The starting design was a 92-residue minibinder modelled against an AsnC/Lrp ligand-binding domain-containing transcription regulator from the TACK group. Its first strand paired with a strand near the target's C terminus, its first helix covered the adjoining hydrophobic surface, and its third helix met basic residues on a target helix. All structures and binding outcomes described here were predicted by computer, and none was measured.

Target sequence: MDTIEVNPRKLGFEFDTFIGIDVRPERYINVLEKLKSLKEVISLYSSSGDHMALIRCWFRSSGELVNFVRKLRKVEGITRVCPAIVLERIK

Starting binder sequence: EKEILVLRIDEDANFELIQSNGKVSSKDIEKLANVMIRLAVVFEFSEEEVENMLRRFIKELGLPEKLLKEFLKMWREEKEEYEEEEEEEEEN

Here is the predicted structure of the unmutated complex.
């Protein structure tokens, strides 16, 4: 059964990126609220026991991706940013 | 067949390139190289860390080794631009 799933490359988003984020415990909730507000974040997954978040972002260019990572590193409470860039082709 | 290329990189200069099945297009390689170089600047990798990362990228994707000098030049240019931007932003 087919699902309604958007392929980001068909919409002009060249970069499908998953970003792992570590957060100081006392800032965790504030950082999650900040991440929820960002338009670049299409999915947010949280692990409260480890004070971690995983976000999925689509970017149109490498510049957008890199600028977003730079902004994340400036958010108070974020201690580590680990992007994983995925390029996928369909047979 | 799906072709999947994943570049994972973190602030400690840990780097993983995962490639499944077949060859990756030259367009995708160029996109990843550009992202990799720009992130290395943002994460403030040392020149040694950048060179090691680029050598591994070139080797794993079967690219000509002469590209190392070109990639290092791109990184140096991006680093200079980034440092100018950071100084302007922090003067407030």

Binder Glu3, Leu5, Leu7 and Ile9 made backbone hydrogen bonds with target Arg89, Leu87, Ile85 and Pro83, respectively. Binder Leu32, Val35, Leu39 and Phe43 supplied nonpolar packing, and acidic side chains paired with target Arg9, Arg70, Arg73, Lys74, Arg80 and Arg89. Each mutant was made from, and compared with, the best design so far, called the reference.

The mutant with Lys2 to Asn was predicted to bind comparably to the reference. This loop residue gave up a salt bridge with target Glu88 and only grazed target residues 88 to 90, suggesting that the bridge contributed little. The mutation was not kept.

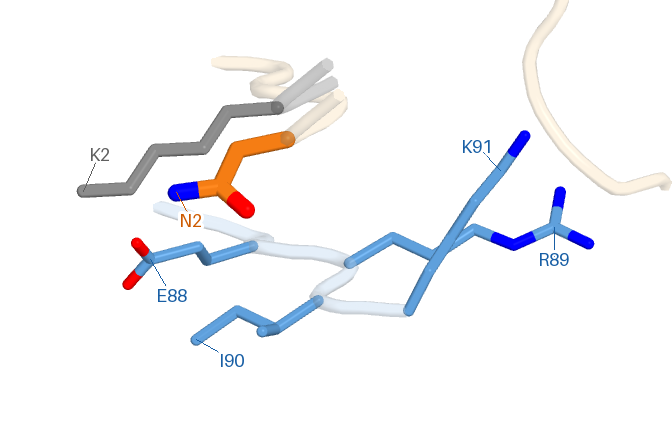
Binder Lys2 to Asn, with the old side chain in gray, the new one in orange, and target Glu88, Arg89, Ile90 and Lys91 in blue. The close-ups each come from a single predicted structure, whose polar contacts are dashed; the text counts only contacts that most of the models share.

With Asp10 to Leu and Glu11 to Trp, affinity was expected to decrease sharply. Binder Asp10 had formed a salt bridge with target Arg80, and binder Glu11 another with target Arg73. The mutant could not be placed reliably, so its contacts were unknown. Replacing both acids with hydrophobic groups beside these arginines was a plausible cause, although neither mutation was tested alone. Both were discarded.

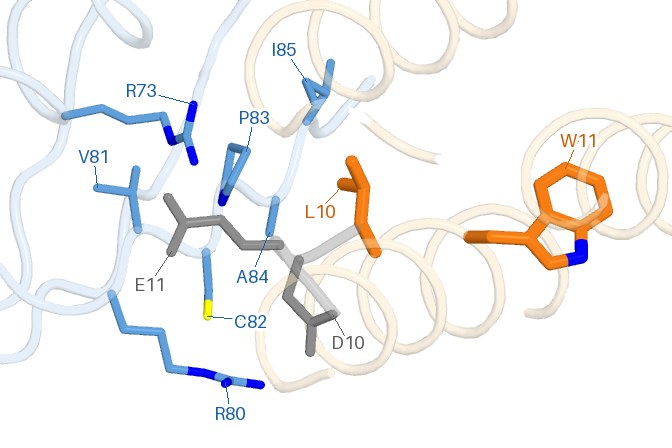
Binder Asp10 to Leu and Glu11 to Trp, overlaid on the earlier pose beside target Arg73 and Arg80 through Ile85.

After Glu1 to Lys, Ile4 to His and Leu7 to Glu, the binder showed a large loss in computed affinity, and the reference stood. Binder Glu1 and Ile4 had made only marginal contact, whereas Leu7 lay within the paired strand, opposite target Ile85. No dependable binding geometry emerged. A charge in that nonpolar setting may have been responsible, but its effect was not isolated.

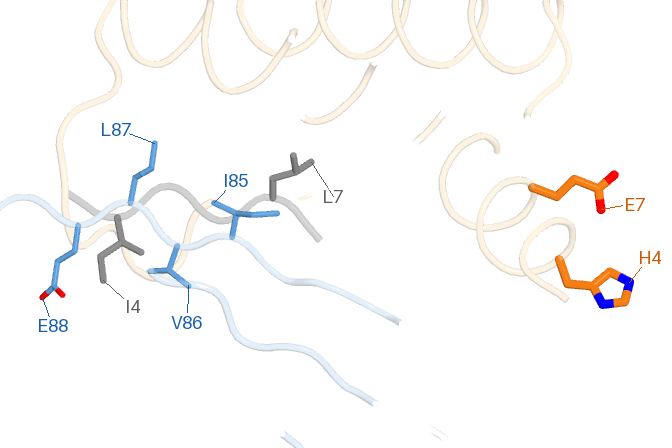
Binder Ile4 to His and Leu7 to Glu, overlaid on the earlier pose beside target Ile85 through Glu88.

The Glu1 to Ile mutant was modelled as a similar binder to the reference and was not retained. The terminal residue brushed target Ile90 before, and target Ile90 and Lys91 afterwards, so the hydrophobic side chain found no substantial packing.

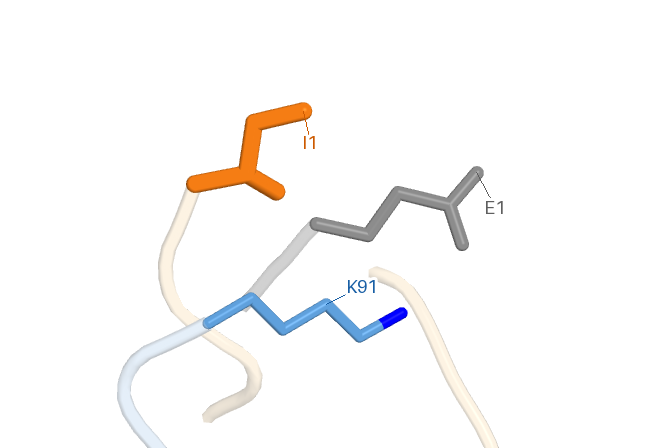
Binder Glu1 to Ile near target Lys91.

With Glu1 to Leu, predicted affinity stayed about level, and the reference was unchanged. The leucine only skimmed target Lys91, again consistent with a position at the fringe of the interface.

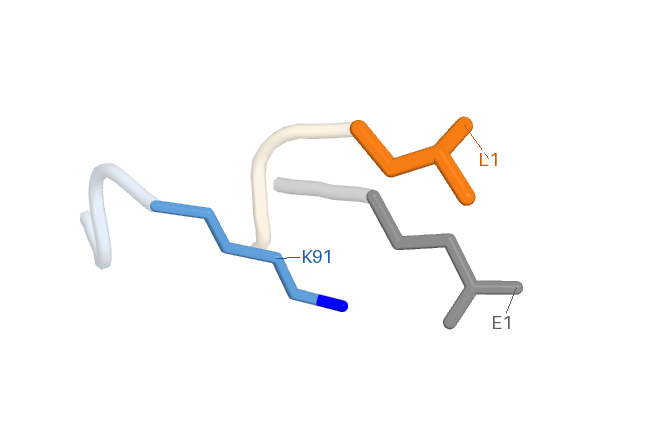
Binder Glu1 to Leu near target Lys91.

After Asp10 to Glu and Leu39 to Glu, modelled affinity fell far below that of the reference, and both were dropped. Binder Leu39 had rested against target Leu65, Val66 and Val69, and the mutant had no trustworthy placement. Burying a carboxylate in that patch would probably be costly. The mutation at binder position 10 preserved the charge facing target Arg80, but its extra length could also have mattered.

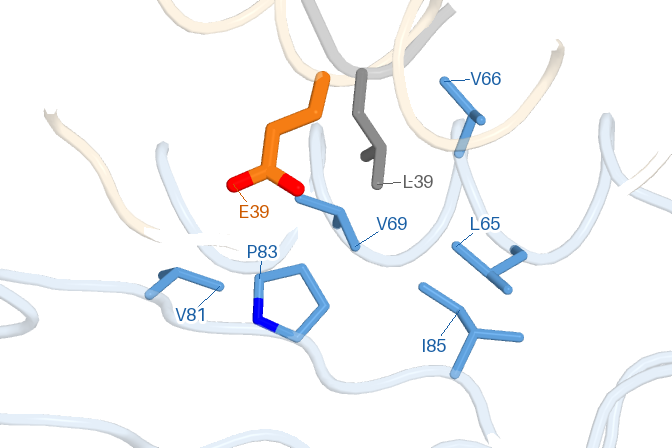
Binder Leu39 to Glu, overlaid on the earlier pose among target Leu65, Val66, Val69, Val81, Pro83 and Ile85.

The mutant carrying Lys2 to Arg and Ser25 to Trp was predicted to match the reference and was set aside. Arginine preserved the salt bridge with target Glu88, while tryptophan replaced a hydrogen bond to target Arg89 with packing. Elsewhere, binder Glu3 gained a salt bridge with target Lys91 and binder Asp28 lost one with target Arg9, so gains and losses may have balanced.

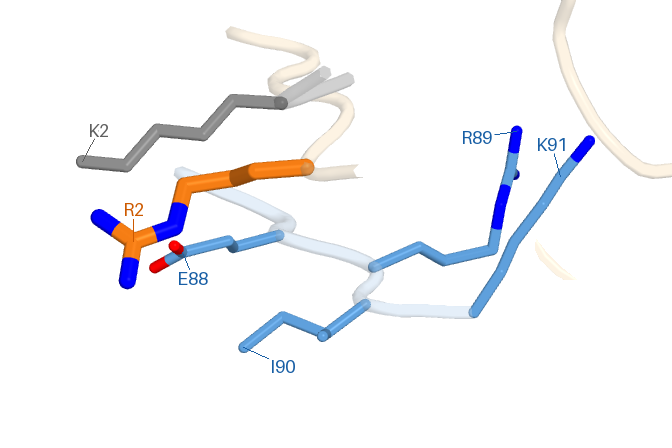
Binder Lys2 to Arg beside target Glu88 through Lys91.

With Glu1 to Asp and Ser25 to Pro, affinity was expected to hold steady, and neither was adopted. The shorter acid scarcely reached target Lys91. Proline lay against target Arg89 without serine's hydrogen bond, a further sign that this bond was replaceable.

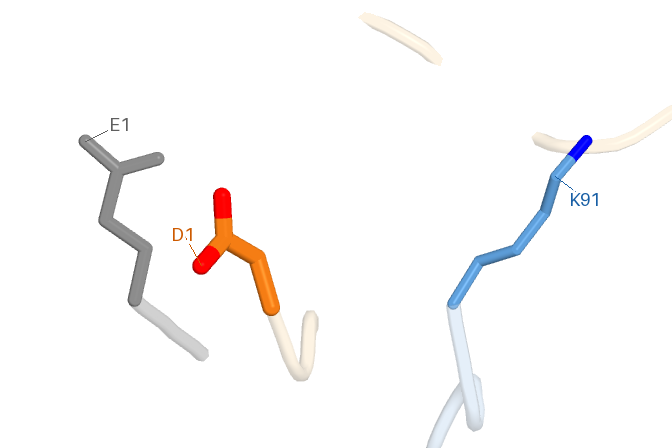
Binder Glu1 to Asp near target Lys91, with the old binder overlaid on the new pose.

After Lys2 to Tyr, computed affinity was on a par with the reference, which remained in place. The ring leaned on target Ile90 instead of engaging target Glu88, and binder Glu3 formed a salt bridge with target Lys91. The exchange brought no apparent net benefit.

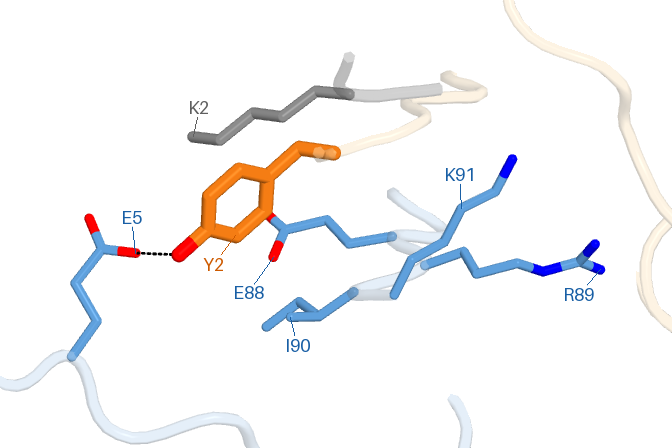
Binder Lys2 to Tyr with target Glu5 and Glu88 through Lys91.

The mutant with Glu11 to Pro and Lys31 to Leu was predicted to be a stronger binder and became the reference. Proline kept the loop's packing against target Arg80 and Val81, although the salt bridge to target Arg73 and the hydrogen bond to target Val81 disappeared. Leucine stayed against target Phe15 while removing a positive charge near target Arg9, and binder Lys27 took over the salt bridge with target Glu14. A stiffer loop, reduced repulsion or both could have explained the gain.

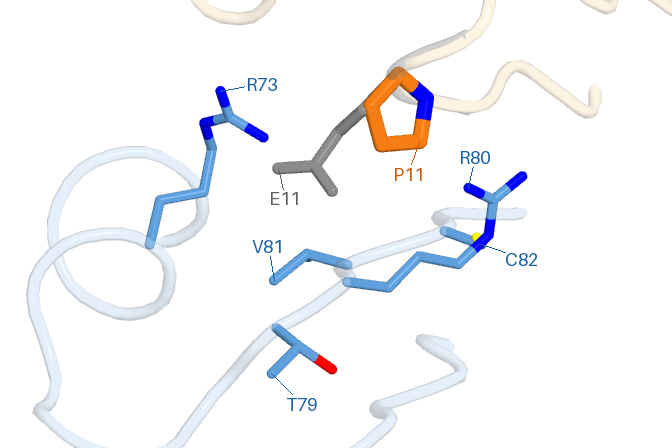
Binder Glu11 to Pro beside target Arg73 and Thr79 through Cys82.

With Glu3 to Tyr, predicted affinity increased, and the mutation was carried forward. The backbone pairing with target Arg89 persisted, and the new side chain also packed against that residue. Aromatic rings associate favorably with arginine, which may account for the improvement. Binder Ile4 also gained contact with target Glu88, and binder Val35 with target Leu65.

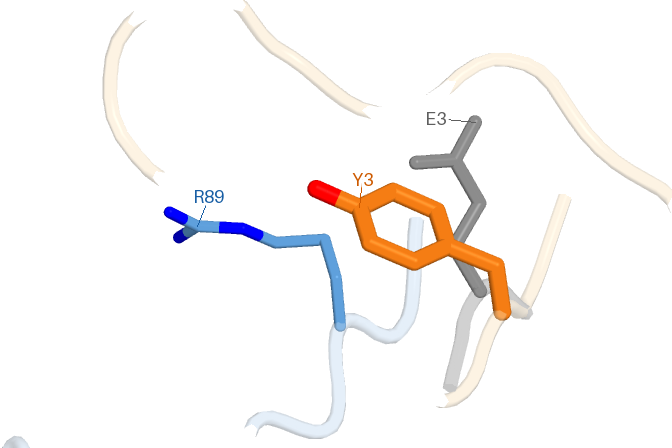
Binder Glu3 to Tyr beside target Arg89.

After Leu31 to Ile, the binder showed about the same modelled affinity, so leucine stayed. Both isomers contacted target Phe15, suggesting tolerance for either shape. Binder Glu1 gained a backbone hydrogen bond with target Lys91, while some packing was lost, including that of binder Leu32 against target Ile85.

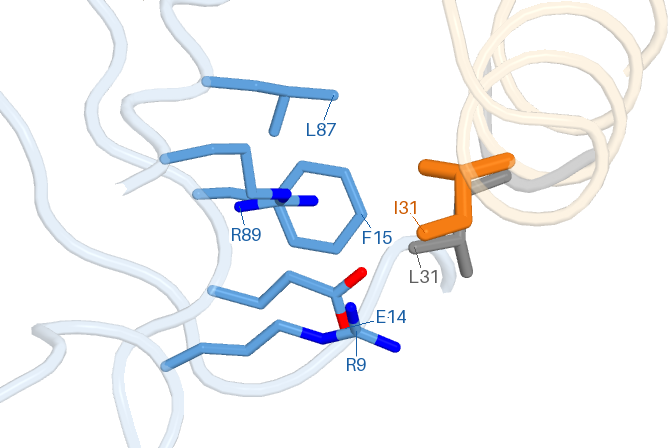
Binder Leu31 to Ile among target Arg9, Glu14, Phe15, Leu87 and Arg89.

The mutant with Leu7 to Phe and Asn34 to His was predicted to be a far weaker binder and was rejected. The new residues kept the backbone pairing with target Ile85 and the hydrogen bond to target Ser62, respectively. However, binder Val6 and Asp10 lost packing against target Val86 and Arg80, and binder Asp28 lost its salt bridge with target Arg89. Added bulk may have disturbed the fit, but contacts at the mutated sites did not explain so large a drop.

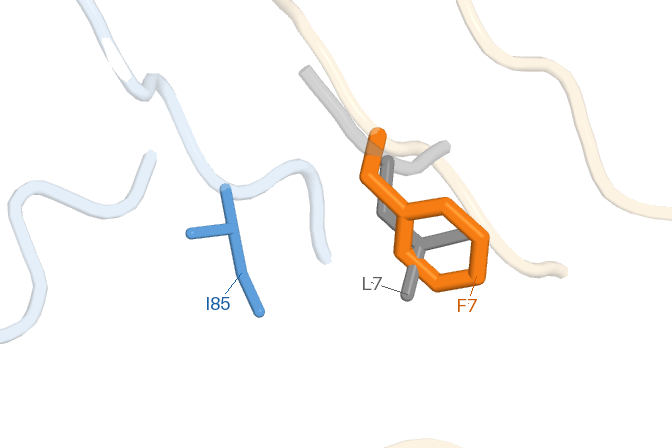
Binder Leu7 to Phe beside target Ile85.

With Asn21 to Pro, Asn34 to Gln and Val35 to Ala, affinity was expected to rise, and all three entered the reference. Binder position 21 had no stable target contact in either form. Glutamine lost the hydrogen bond to target Ser62, and alanine retained target Phe15 while giving up target Ser62, Leu65 and Ile85. Binder Leu31 and Leu39 gained packing against target Glu14 and Pro83, respectively, although binder Asp28 lost its bridge to target Arg89. The smaller side chain may have let the helix settle differently, but the contacts gave no clear explanation and no single mutation could be credited.

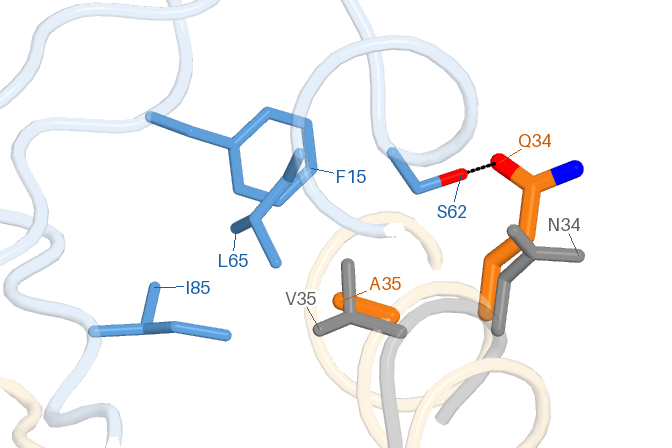
Binder Asn34 to Gln and Val35 to Ala among target Phe15, Ser62, Leu65 and Ile85.

After Lys2 to Asn and Glu84 to Lys, computed affinity remained level with the reference, and neither was kept. Binder Lys2 had by then only grazed target Arg89, whereas asparagine contacted target Ile90 and hydrogen-bonded to the backbone of target Lys91. Binder position 84, in the third helix, made no lasting target contact with either charge.

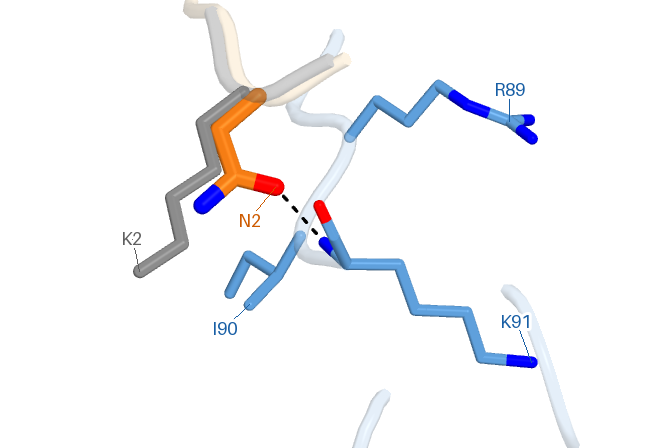
Binder Lys2 to Asn beside target Arg89, Ile90 and Lys91.

The mutant with Lys2 to Asn alone was predicted to bind comparably and was not adopted. It reproduced the contacts with target Ile90 and Lys91, making it unlikely that the charge reversal at binder position 84 had masked a benefit.

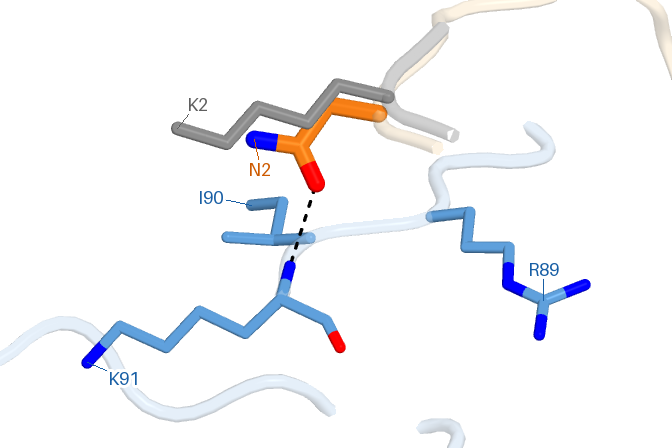
Binder Lys2 to Asn with target Arg89 through Lys91.

The best design overall carried Glu3 to Tyr, Glu11 to Pro, Asn21 to Pro, Lys31 to Leu, Asn34 to Gln and Val35 to Ala. It was predicted to bind far better than the starting design, with a confidently modelled interface.

Final binder sequence: EKYILVLRIDPDANFELIQSPGKVSSKDIELLAQAMIRLAVVFEFSEEEVENMLRRFIKELGLPEKLLKEFLKMWREEKEEYEEEEEEEEEN

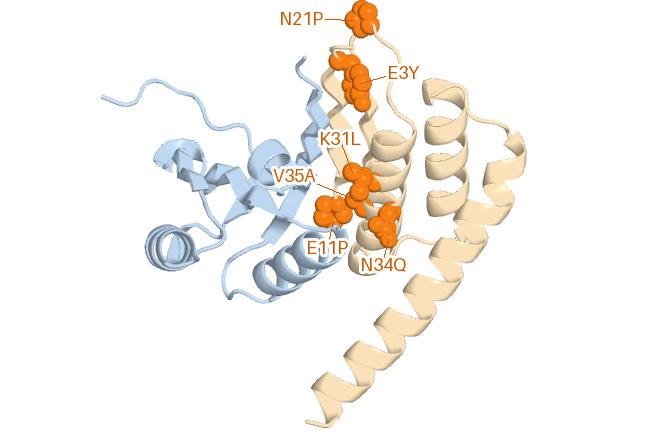
The final complex, with the target in pale blue, the binder in pale orange and the side chains that differ from the start as orange spheres.

Taken together, the predictions favored a binder strand pairing through positions 3, 5, 7 and 9 with the target segment from Pro83 to Arg89, with tyrosine at binder position 3 against target Arg89. They favored a nonpolar helix face, comprising binder Leu31, Leu32, Ala35, Leu39, Val42 and Phe43, over target Phe15, Leu65, Val66, Val69, Pro83, Ile85 and Leu87. Acids remained at binder positions 10 and 12 for target Arg80, at 28 for target Arg9, and at 85, 86 and 89 for target Arg70 and Lys74, although most were never varied. Binder Pro11, Pro21, Leu31, Gln34 and Ala35 were favored only as parts of combinations, while positions 1, 2 and 25 tolerated varied side chains. The changes to avoid, all inferred from combined mutations, were charge or aromatic bulk at binder position 7, charge at 39, and replacement of binder Asp10.